A nanobody against a PadR-family transcription regulator

The target was a PadR N-terminal domain-containing transcription regulator from Streptosporangiaceae. Its site was a largely helical surface with adjoining loops, met by a nanobody of 125 residues. All structures and binding outcomes here were computed, not measured.

Target sequence: MSLLTKPRTLAGITGTRPMRRVLLALLTDATNLSGLILSQLAGISPARVYICLDQLELEGWITGTWQNAPYPRRRFYQLTPAGWSNAYELLGLDRSEARRG

Starting nanobody: EVQLVESGGGLVQPGGSLRLSCAASGFTISSYSMSWVRQAPGKGLEWIGRIFIDGNTYYNPSLKSLVTISRDNSKNTLYLQMNSLRAEDTATYYCAKNLTLEEVLRLENPGLPYWGQGTTVTVSS

Computed backbone of the complex, before any changes:
Amino acid sequence: MSLLTKPRTLAGITGTRPMRRVLLALLTDATNLSGLILSQLAGISPARVYICLDQLELEGWITGTWQNAPYPRRRFYQLTPAGWSNAYELLGLDRSEARRG
Amino acid sequence: EVQLVESGGGLVQPGGSLRLSCAASGFTISSYSMSWVRQAPGKGLEWIGRIFIDGNTYYNPSLKSLVTISRDNSKNTLYLQMNSLRAEDTATYYCAKNLTLEEVLRLENPGLPYWGQGTTVTVSS
């Protein structure tokens, strides 16, 4: 087992690459973000995205709501207010440094 | 290039009101969702709220009765109206352009790419 110099952990969530991509998708201007859409945006399998979403929901960073429609229904995810704050913080926003192009 | 410049900060008495501005250049603010965030000295970031492309707003519930986000598309400017200010609202206030889905797909390690320099609000007697 290799121990890498590792991503930050904040409020129970570790910012692994899959987790960071899920959070970045949740921070976008997009709406109606289902687990399948988040899998596509994050570039990870559905099974892995649902692990990320379960962890985020357990720690209070996101909530899921059911589509307000008849069948089929999808569950859509969004950041809670704490999730917004934590996502900005965990992603390590560096407004004062050179941005990677 | 994208630039965001916050202004309107200063010293204000408890119970007072203040309107902050965020002048944007290099992009059209009505084409992106935008956020206001703040950082009190020595503290982490606190998200205040966002305005969606369609103009709808969503606020941190702890602040929603005290703040209003609006924009003036003709001036390419985002606003944060704050009322009933308290000492705990002392912070540096930033506006941020949120990423688009395209940017998330295209960029390997994007952060929020565009923040302003911030404007400082001090609430003190």
């Amino acid at each position: 087992m290799s121990l890498l110099t590792k991503p930050r952990t904040l409020a129970g969530i570790t910012g692994t690459r899959p987790m960071r991509r899920v959070l970045l998708a949740l921070l976008t201007d997009a709406t109606n973000l289902s687990g399948l859409i988040l899998s596509q945006l994050a570039g990870i399998s559905p099974a892995r995205v649902y692990i990320c979403l379960d962890q985020l929901e357990l720690e209070g960073w996101i909530t899921g709501t059911w589509q307000n429609a008849p069948y089929p229904r999808r569950r859509f995810y969004q950041l809670t207010p704490a999730g917004w704050s934590n996502a900005y913080e965990l992603l390590g926003l560096d407004r004062s440094e050179a941005r990677r192009g | 290039e994208v630039q965001l410049v916050e202004s309107g900060g200063g010293l204000v008495q408890p119970g007072g009101s203040l309107r902050l501005s965020c002048a944007a250049s290099g992009f059209t603010i009505s084409s992106y969702s935008m956020s206001w965030v703040r950082q009190a000295p020595g503290k982490g970031l606190e998200w205040i709220g966002r305005i969606f492309i369609d103009g709808n707003t969503y606020y941190n519930p702890s602040l929603k009765s005290l703040v209003t986000i609006s924009r003036d598309n003709s001036k390419n400017t985002l606003y944060l109206q704050m009322n009933s200010l308290r000492a705990e609202d002392t912070a540096t206030y930033y506006c941020a352009k949120n990423l688009t889905l395209e940017e998330v797909l295209r960029l390997e390690n994007p952060g929020l790419p565009y923040w302003g320099q911030g404007t400082t609000v001090t609430v003190s007697s």

Numbering ran sequentially along each chain, not by an antibody scheme. Initially, the nanobody's framework lay against target Pro81, Trp84, Ser85, Tyr88 and Glu89. Its CDR1 and CDR2 loops met target Asp29, while the long CDR3 reached target Arg21, Leu24 and Leu41. Each mutant was built on the best design so far, called the working design.

Pro110Leu replaced a CDR3 proline that rested against target Leu24. Judged against the starting design, the mutant's predicted hold was far looser. It could not be placed reliably on the target. Leucine is also nonpolar, so the likely loss was the proline ring, which restricts the backbone and may have shaped the loop.

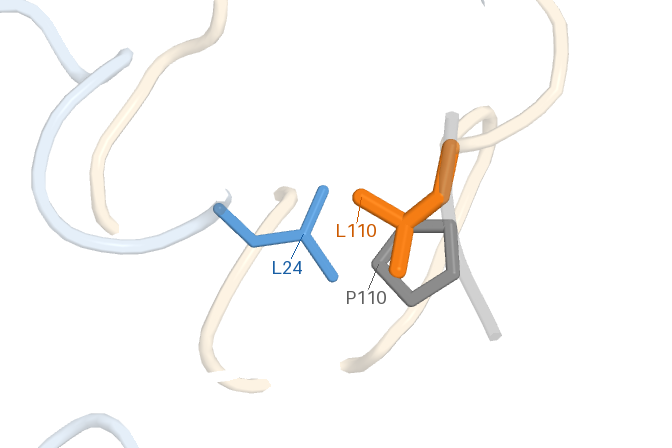
Pro110Leu beside target Leu24, with the old side chain in gray, the new one in orange and the target residue in blue. Each close-up shows one of several predicted models, with close polar atoms joined by dashes; a bond that most other predictions lack is treated as absent in the text.

Pro113Gln changed a CDR3 proline that had no consistent contact with the target. With glutamine in place, the nanobody was predicted to bind much worse. No dependable complex emerged. A residue can matter by positioning its neighbors, and this proline perhaps did so.

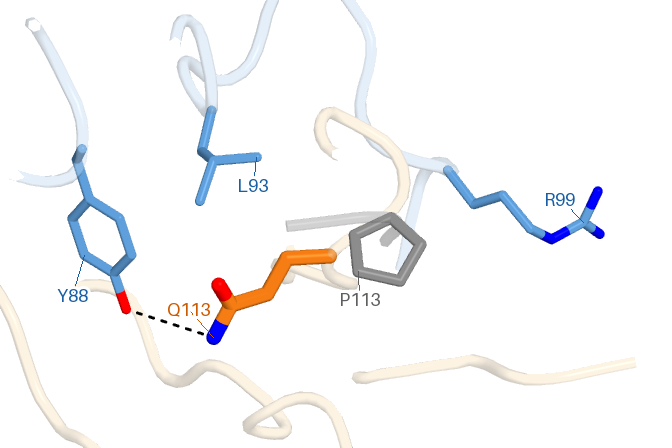
Pro113Gln with target Tyr88, Leu93 and Arg99.

Ser33Lys put a long, positive side chain in CDR1, where serine touched target Asp29. Versus the working design, the mutant was predicted to be much the weaker binder. Its position on the target was uncertain. Lysine can pair with aspartate, but there may have been too little room.

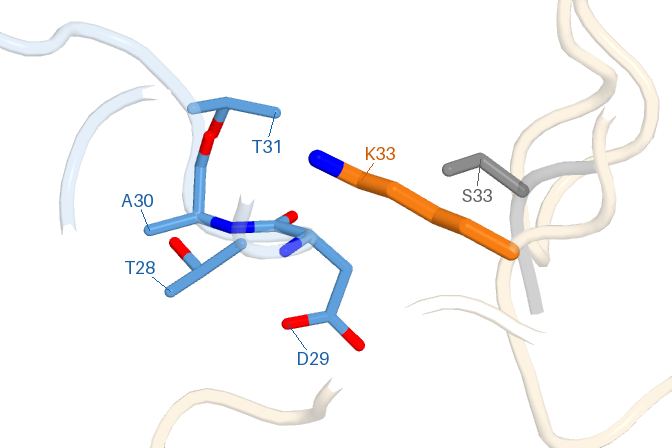
Ser33Lys with target Thr28, Asp29, Ala30 and Thr31.

Leu99His exchanged a CDR3 leucine lying against target Leu24 for a more polar ring. The modelled hold became firmer, and the change was kept. Histidine only grazed target Leu24 and Thr28, while nanobody Leu112 gained contact with target Gly92. The loop may have settled differently, since histidine's own contacts did not explain the gain.

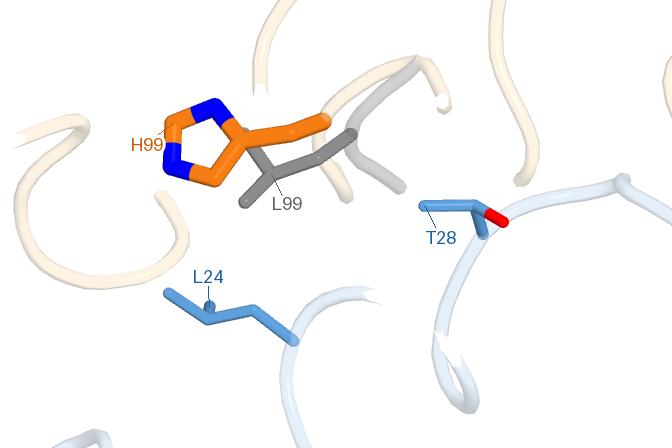
Leu99His with target Leu24 and Thr28.

Arg50Ser shortened a CDR2 residue that hydrogen-bonded to the backbone of target Thr28 and leaned on target Trp84. With serine there, the nanobody was expected to bind better, and the working design became Arg50Ser + Leu99His. Serine scarcely reached target Trp84, but nanobody Phe52 now met that ring. Nanobody Trp47 lost contact with target Tyr88, as did nanobody Leu101 with target Ala30. Removing the bulky arginine plausibly allowed aromatic packing worth more than these losses.

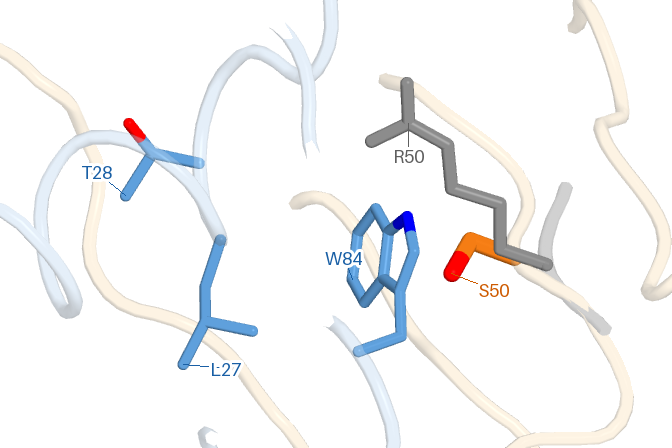
Arg50Ser with target Leu27, Thr28 and Trp84.

Leu112Val trimmed a CDR3 side chain that lay along target Gly92, Leu93 and Asp94. This mutant was computed to be a far weaker binder. Valine touched target Leu91 instead, and nanobody Leu101 regained target Ala30. Shorter and branched nearer the backbone, valine probably could not cover the same stretch.

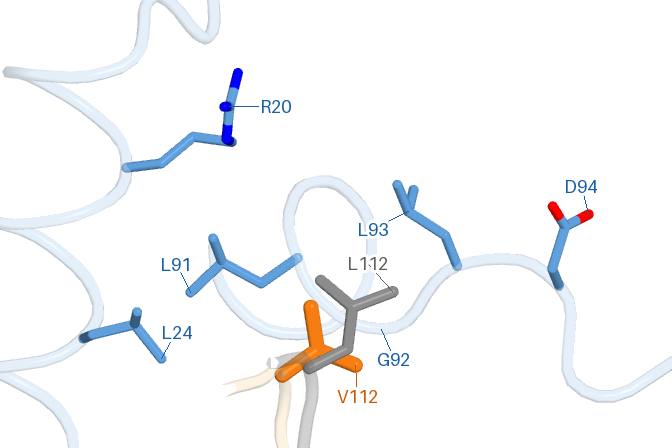
Leu112Val with target Arg20, Leu24 and Leu91 through Asp94.

Leu101Lys introduced a charge where a CDR3 leucine nestled among target Ala25, Leu33 and Leu41. The predicted grip was far looser than the working design's, and no trustworthy arrangement was found. That nonpolar patch presumably offered nothing to repay the cost of stripping water from a charged group.

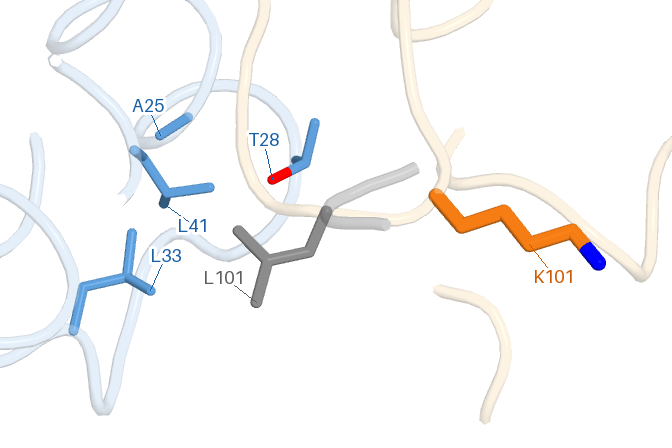
Leu101Lys, laid onto the earlier design's pose, with target Ala25, Thr28, Leu33 and Leu41.

Tyr114Trp enlarged a CDR3 aromatic residue that contacted target Asp94 and Ser96. With this change, predicted binding was much worse. Tryptophan lay against target Arg99 instead. Nanobody Asn98 lost target Leu27, and nanobody Leu101 traded target Leu33 for Ala30, suggesting that the larger ring disturbed the seating of the loop.

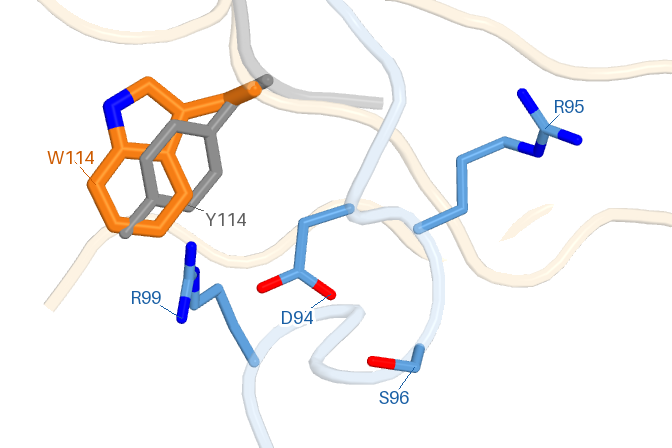
Tyr114Trp with target Asp94, Arg95, Ser96 and Arg99.

Ser35Tyr replaced a CDR1 serine that both touched and hydrogen-bonded to target Tyr88. Versus the working design, the mutant was expected to be much the weaker binder. It had no reliable placement. Tyrosine retained a hydroxyl but carried it on a large ring, which probably crowded target Tyr88.

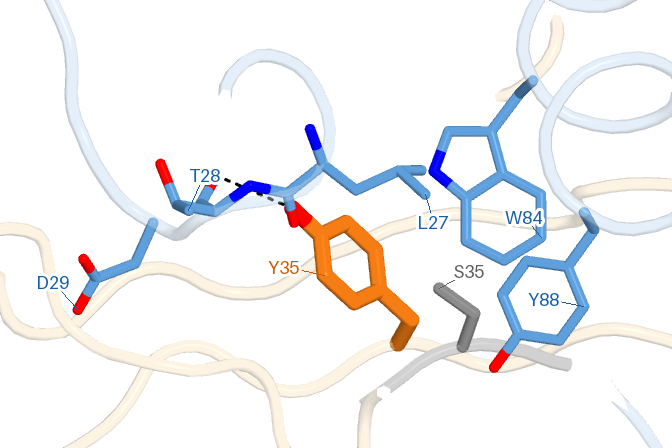
Ser35Tyr with target Leu27, Thr28, Asp29, Trp84 and Tyr88.

His99Leu restored the original residue where histidine brushed target Leu24 and Thr28. The modelled hold was neither firmer nor looser, so histidine stayed. Leucine again rested on target Leu24. Histidine's earlier advantage was not evident with Ser50 in the nanobody, suggesting that it depended on the surrounding sequence.

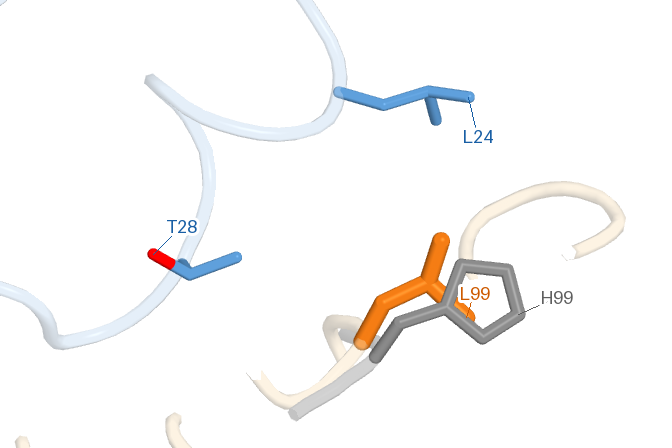
His99Leu with target Leu24 and Thr28.

Pro113Gly changed a proline that by now contacted target Leu24, Tyr88 and Leu93 and shared a backbone hydrogen bond with target Asp94. With glycine in place, the nanobody was predicted to bind far worse. Glycine made no lasting contact. Nanobody Trp47 and Leu112 picked up target Tyr88, but Leu112 lost target Asp94. Together with the glutamine result, this suggested a need for proline's rigidity, and here probably its packing too.

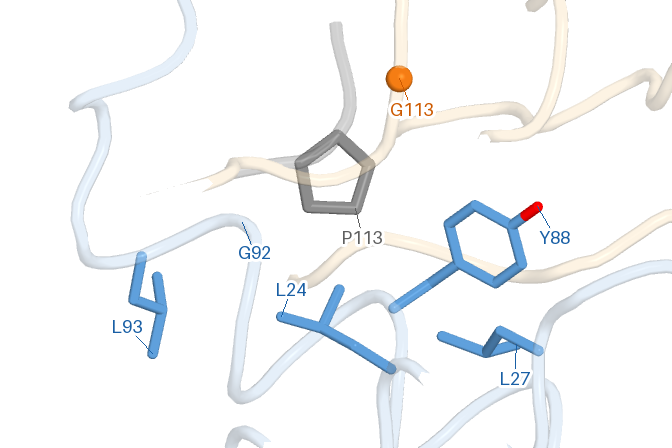
Pro113Gly with target Leu24, Leu27, Tyr88, Gly92 and Leu93.

Phe52Asn put a small amide in CDR2, where phenylalanine met target Ala30 and Trp84. The mutant was computed to be a much weaker binder. Asparagine found no regular partner, and nanobody Leu112 lost target Asp94. The amide was probably too short and polar to fill the ring's place.

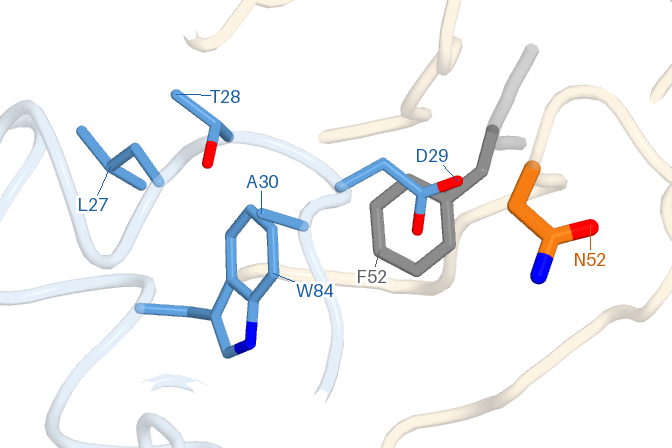
Phe52Asn with target Leu27 through Ala30 and Trp84.

Thr100Asp added negative charge at a CDR3 position that just skimmed target Thr28. The predicted hold loosened greatly. Aspartate skimmed the same residue, but nanobody Phe52 lost target Trp84, nanobody Leu101 traded target Leu33 for Ala30, and nanobody Glu108 lost its backbone hydrogen bond to target Arg17. Repulsion from target Asp29 was one possible cause of these wider shifts.

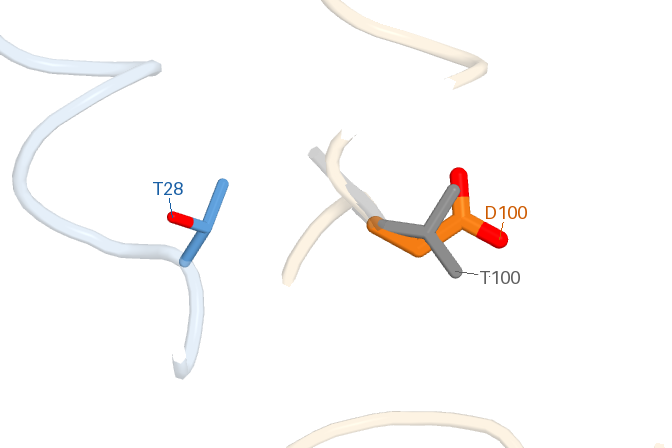
Thr100Asp with target Thr28.

Leu101Asn placed a neutral, polar residue where leucine touched target Ala25, Leu33 and Leu41. With asparagine there, binding was expected to be far worse. The complex could not be modelled with confidence. Since asparagine roughly resembles leucine in shape, the patch seemed to need nonpolar surface, beyond a mere absence of charge.

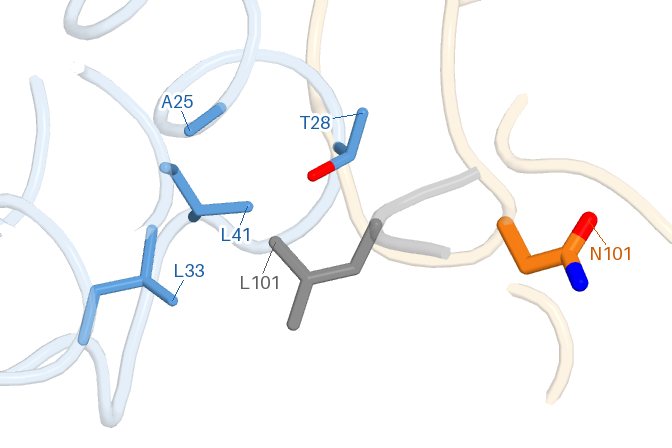
Leu101Asn, laid onto the earlier design's pose, with target Ala25, Thr28, Leu33 and Leu41.

Leu101Thr swapped the same leucine, on the same target patch, for a smaller residue bearing a methyl and a hydroxyl. Versus the working design, it was predicted to be much the weaker binder. No convincing placement emerged. Like lysine and asparagine, threonine apparently could not supply leucine's branched hydrocarbon tip.

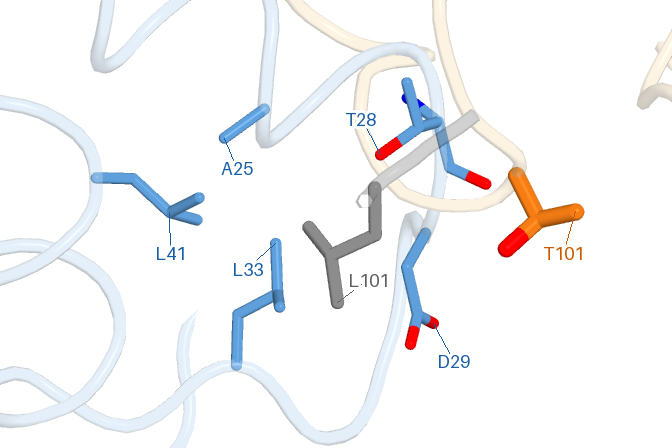
Leu101Thr, laid onto the earlier design's pose, with target Ala25, Thr28, Asp29, Leu33 and Leu41.

Ala96Trp added bulk at the base of CDR3, where alanine hardly reached target Tyr88. The computed hold was about as firm as before, and alanine was retained. Tryptophan pressed against target Tyr88, but nanobody Pro113 lost that residue and nanobody Trp115 lost target Leu93. The gain and losses seemed to cancel.

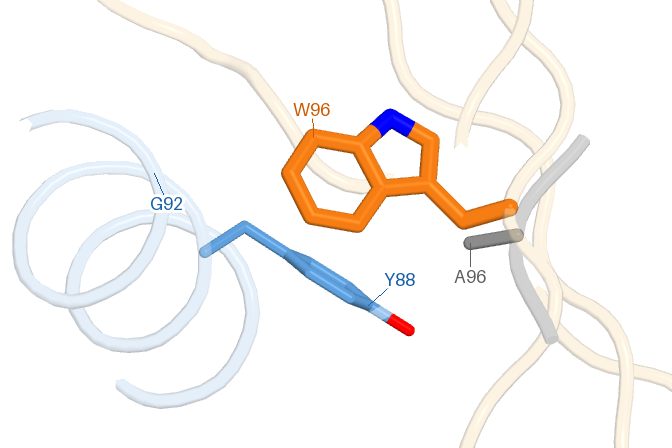
Ala96Trp with target Tyr88 and Gly92.

His99Pro replaced the histidine that lightly touched target Leu24 and Thr28. With proline in place, the nanobody was predicted to bind better, and the change was carried forward. Proline sat against target Leu24, while nanobody Leu101 exchanged target Leu33 for Ala30 and nanobody Asn98 lost target Leu27. Leucine had also reached target Leu24 without outperforming histidine, so the benefit more likely came from restraining the backbone.

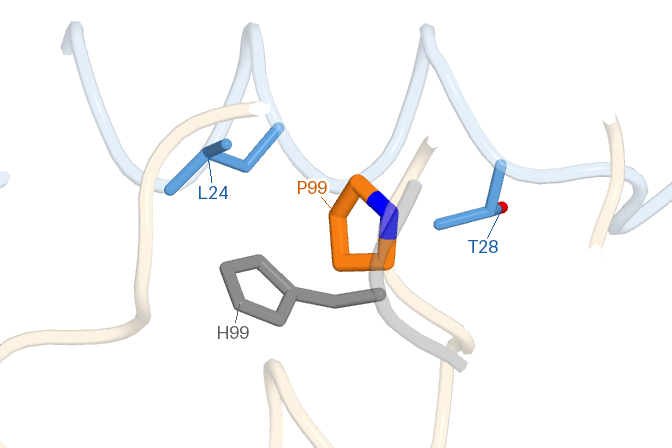
His99Pro with target Leu24 and Thr28.

Glu108Tyr changed a CDR3 residue whose backbone hydrogen-bonded to target Arg17 and Arg21. The mutant was modelled as an about equally good binder and was not adopted. Those bonds persisted, tyrosine lay against target Arg17, and nanobody Val104 gained target Leu41. This position probably contributed mainly through its backbone.

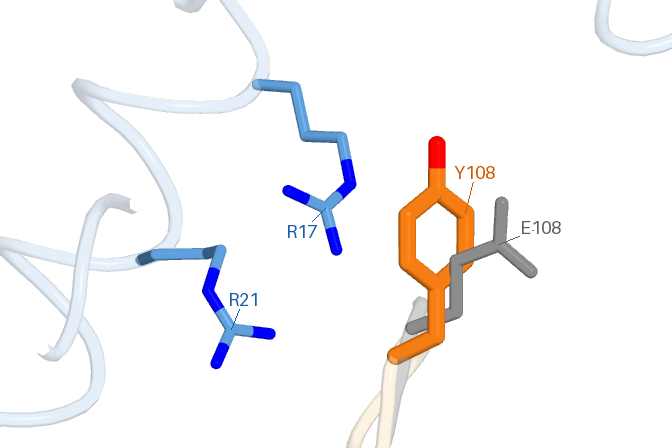
Glu108Tyr with target Arg17 and Arg21.

Phe52Met substituted a flexible, nonpolar chain for the ring that now contacted target Asp29 and Trp84. The predicted hold was essentially unchanged, and phenylalanine stayed. Methionine kept only the contact with target Asp29. Set beside the asparagine result, this suggested that nonpolar bulk mattered more than aromatic contact with target Trp84 itself, although the two mutants came from different working designs.

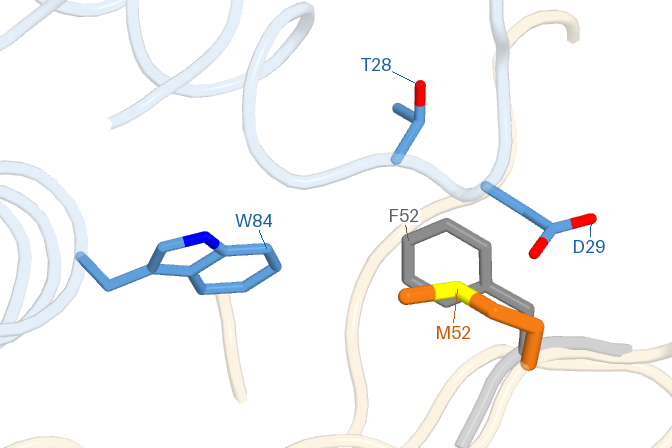
Phe52Met with target Thr28, Asp29 and Trp84.

The best design overall was Arg50Ser + Leu99Pro. It was predicted to bind far better than the starting nanobody, and its interface was modelled with confidence.

Final nanobody: EVQLVESGGGLVQPGGSLRLSCAASGFTISSYSMSWVRQAPGKGLEWIGSIFIDGNTYYNPSLKSLVTISRDNSKNTLYLQMNSLRAEDTATYYCAKNPTLEEVLRLENPGLPYWGQGTTVTVSS

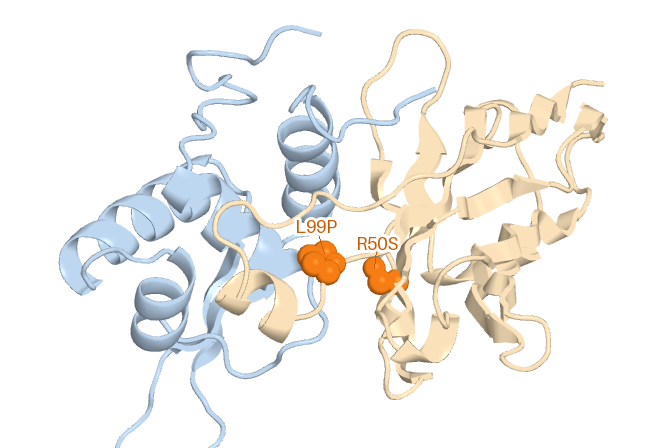
The whole final complex, with the target in pale blue, the nanobody in pale orange and the side chains changed by Arg50Ser + Leu99Pro as orange spheres.

The predictions favored a binder that surrounded target Tyr88 and spread CDR3 over the neighboring nonpolar surface. Nanobody Ser35 and Asn98 hydrogen-bonded to that tyrosine, while nanobody Val37, Leu45, Pro113 and Trp115 enclosed it. Framework Trp47 covered target Pro81, Trp84 and Ser85. Within CDR3, the preferred residues were proline at 99, 110 and 113, leucine at 101 against target Ala30 and Leu41, leucine at 112 near target Gly92, and tyrosine at 114. Backbone groups of nanobody Val104, Leu107 and Glu108 engaged target Arg21, with Glu108 also reaching target Arg17.

Elsewhere on the nanobody, the predictions favored small serines at 33, 35 and 50 and a sizeable nonpolar residue, phenylalanine or methionine, at 52. Tryptophan at 96 and tyrosine at 108 were tolerated, though their added contacts brought no predicted gain. The models argued against bulk at 33 or 35, negative charge at 100, polar or charged residues at 101, a small polar residue at 52, a shorter side chain at 112, a larger ring at 114, and the loss of proline at 110 or 113.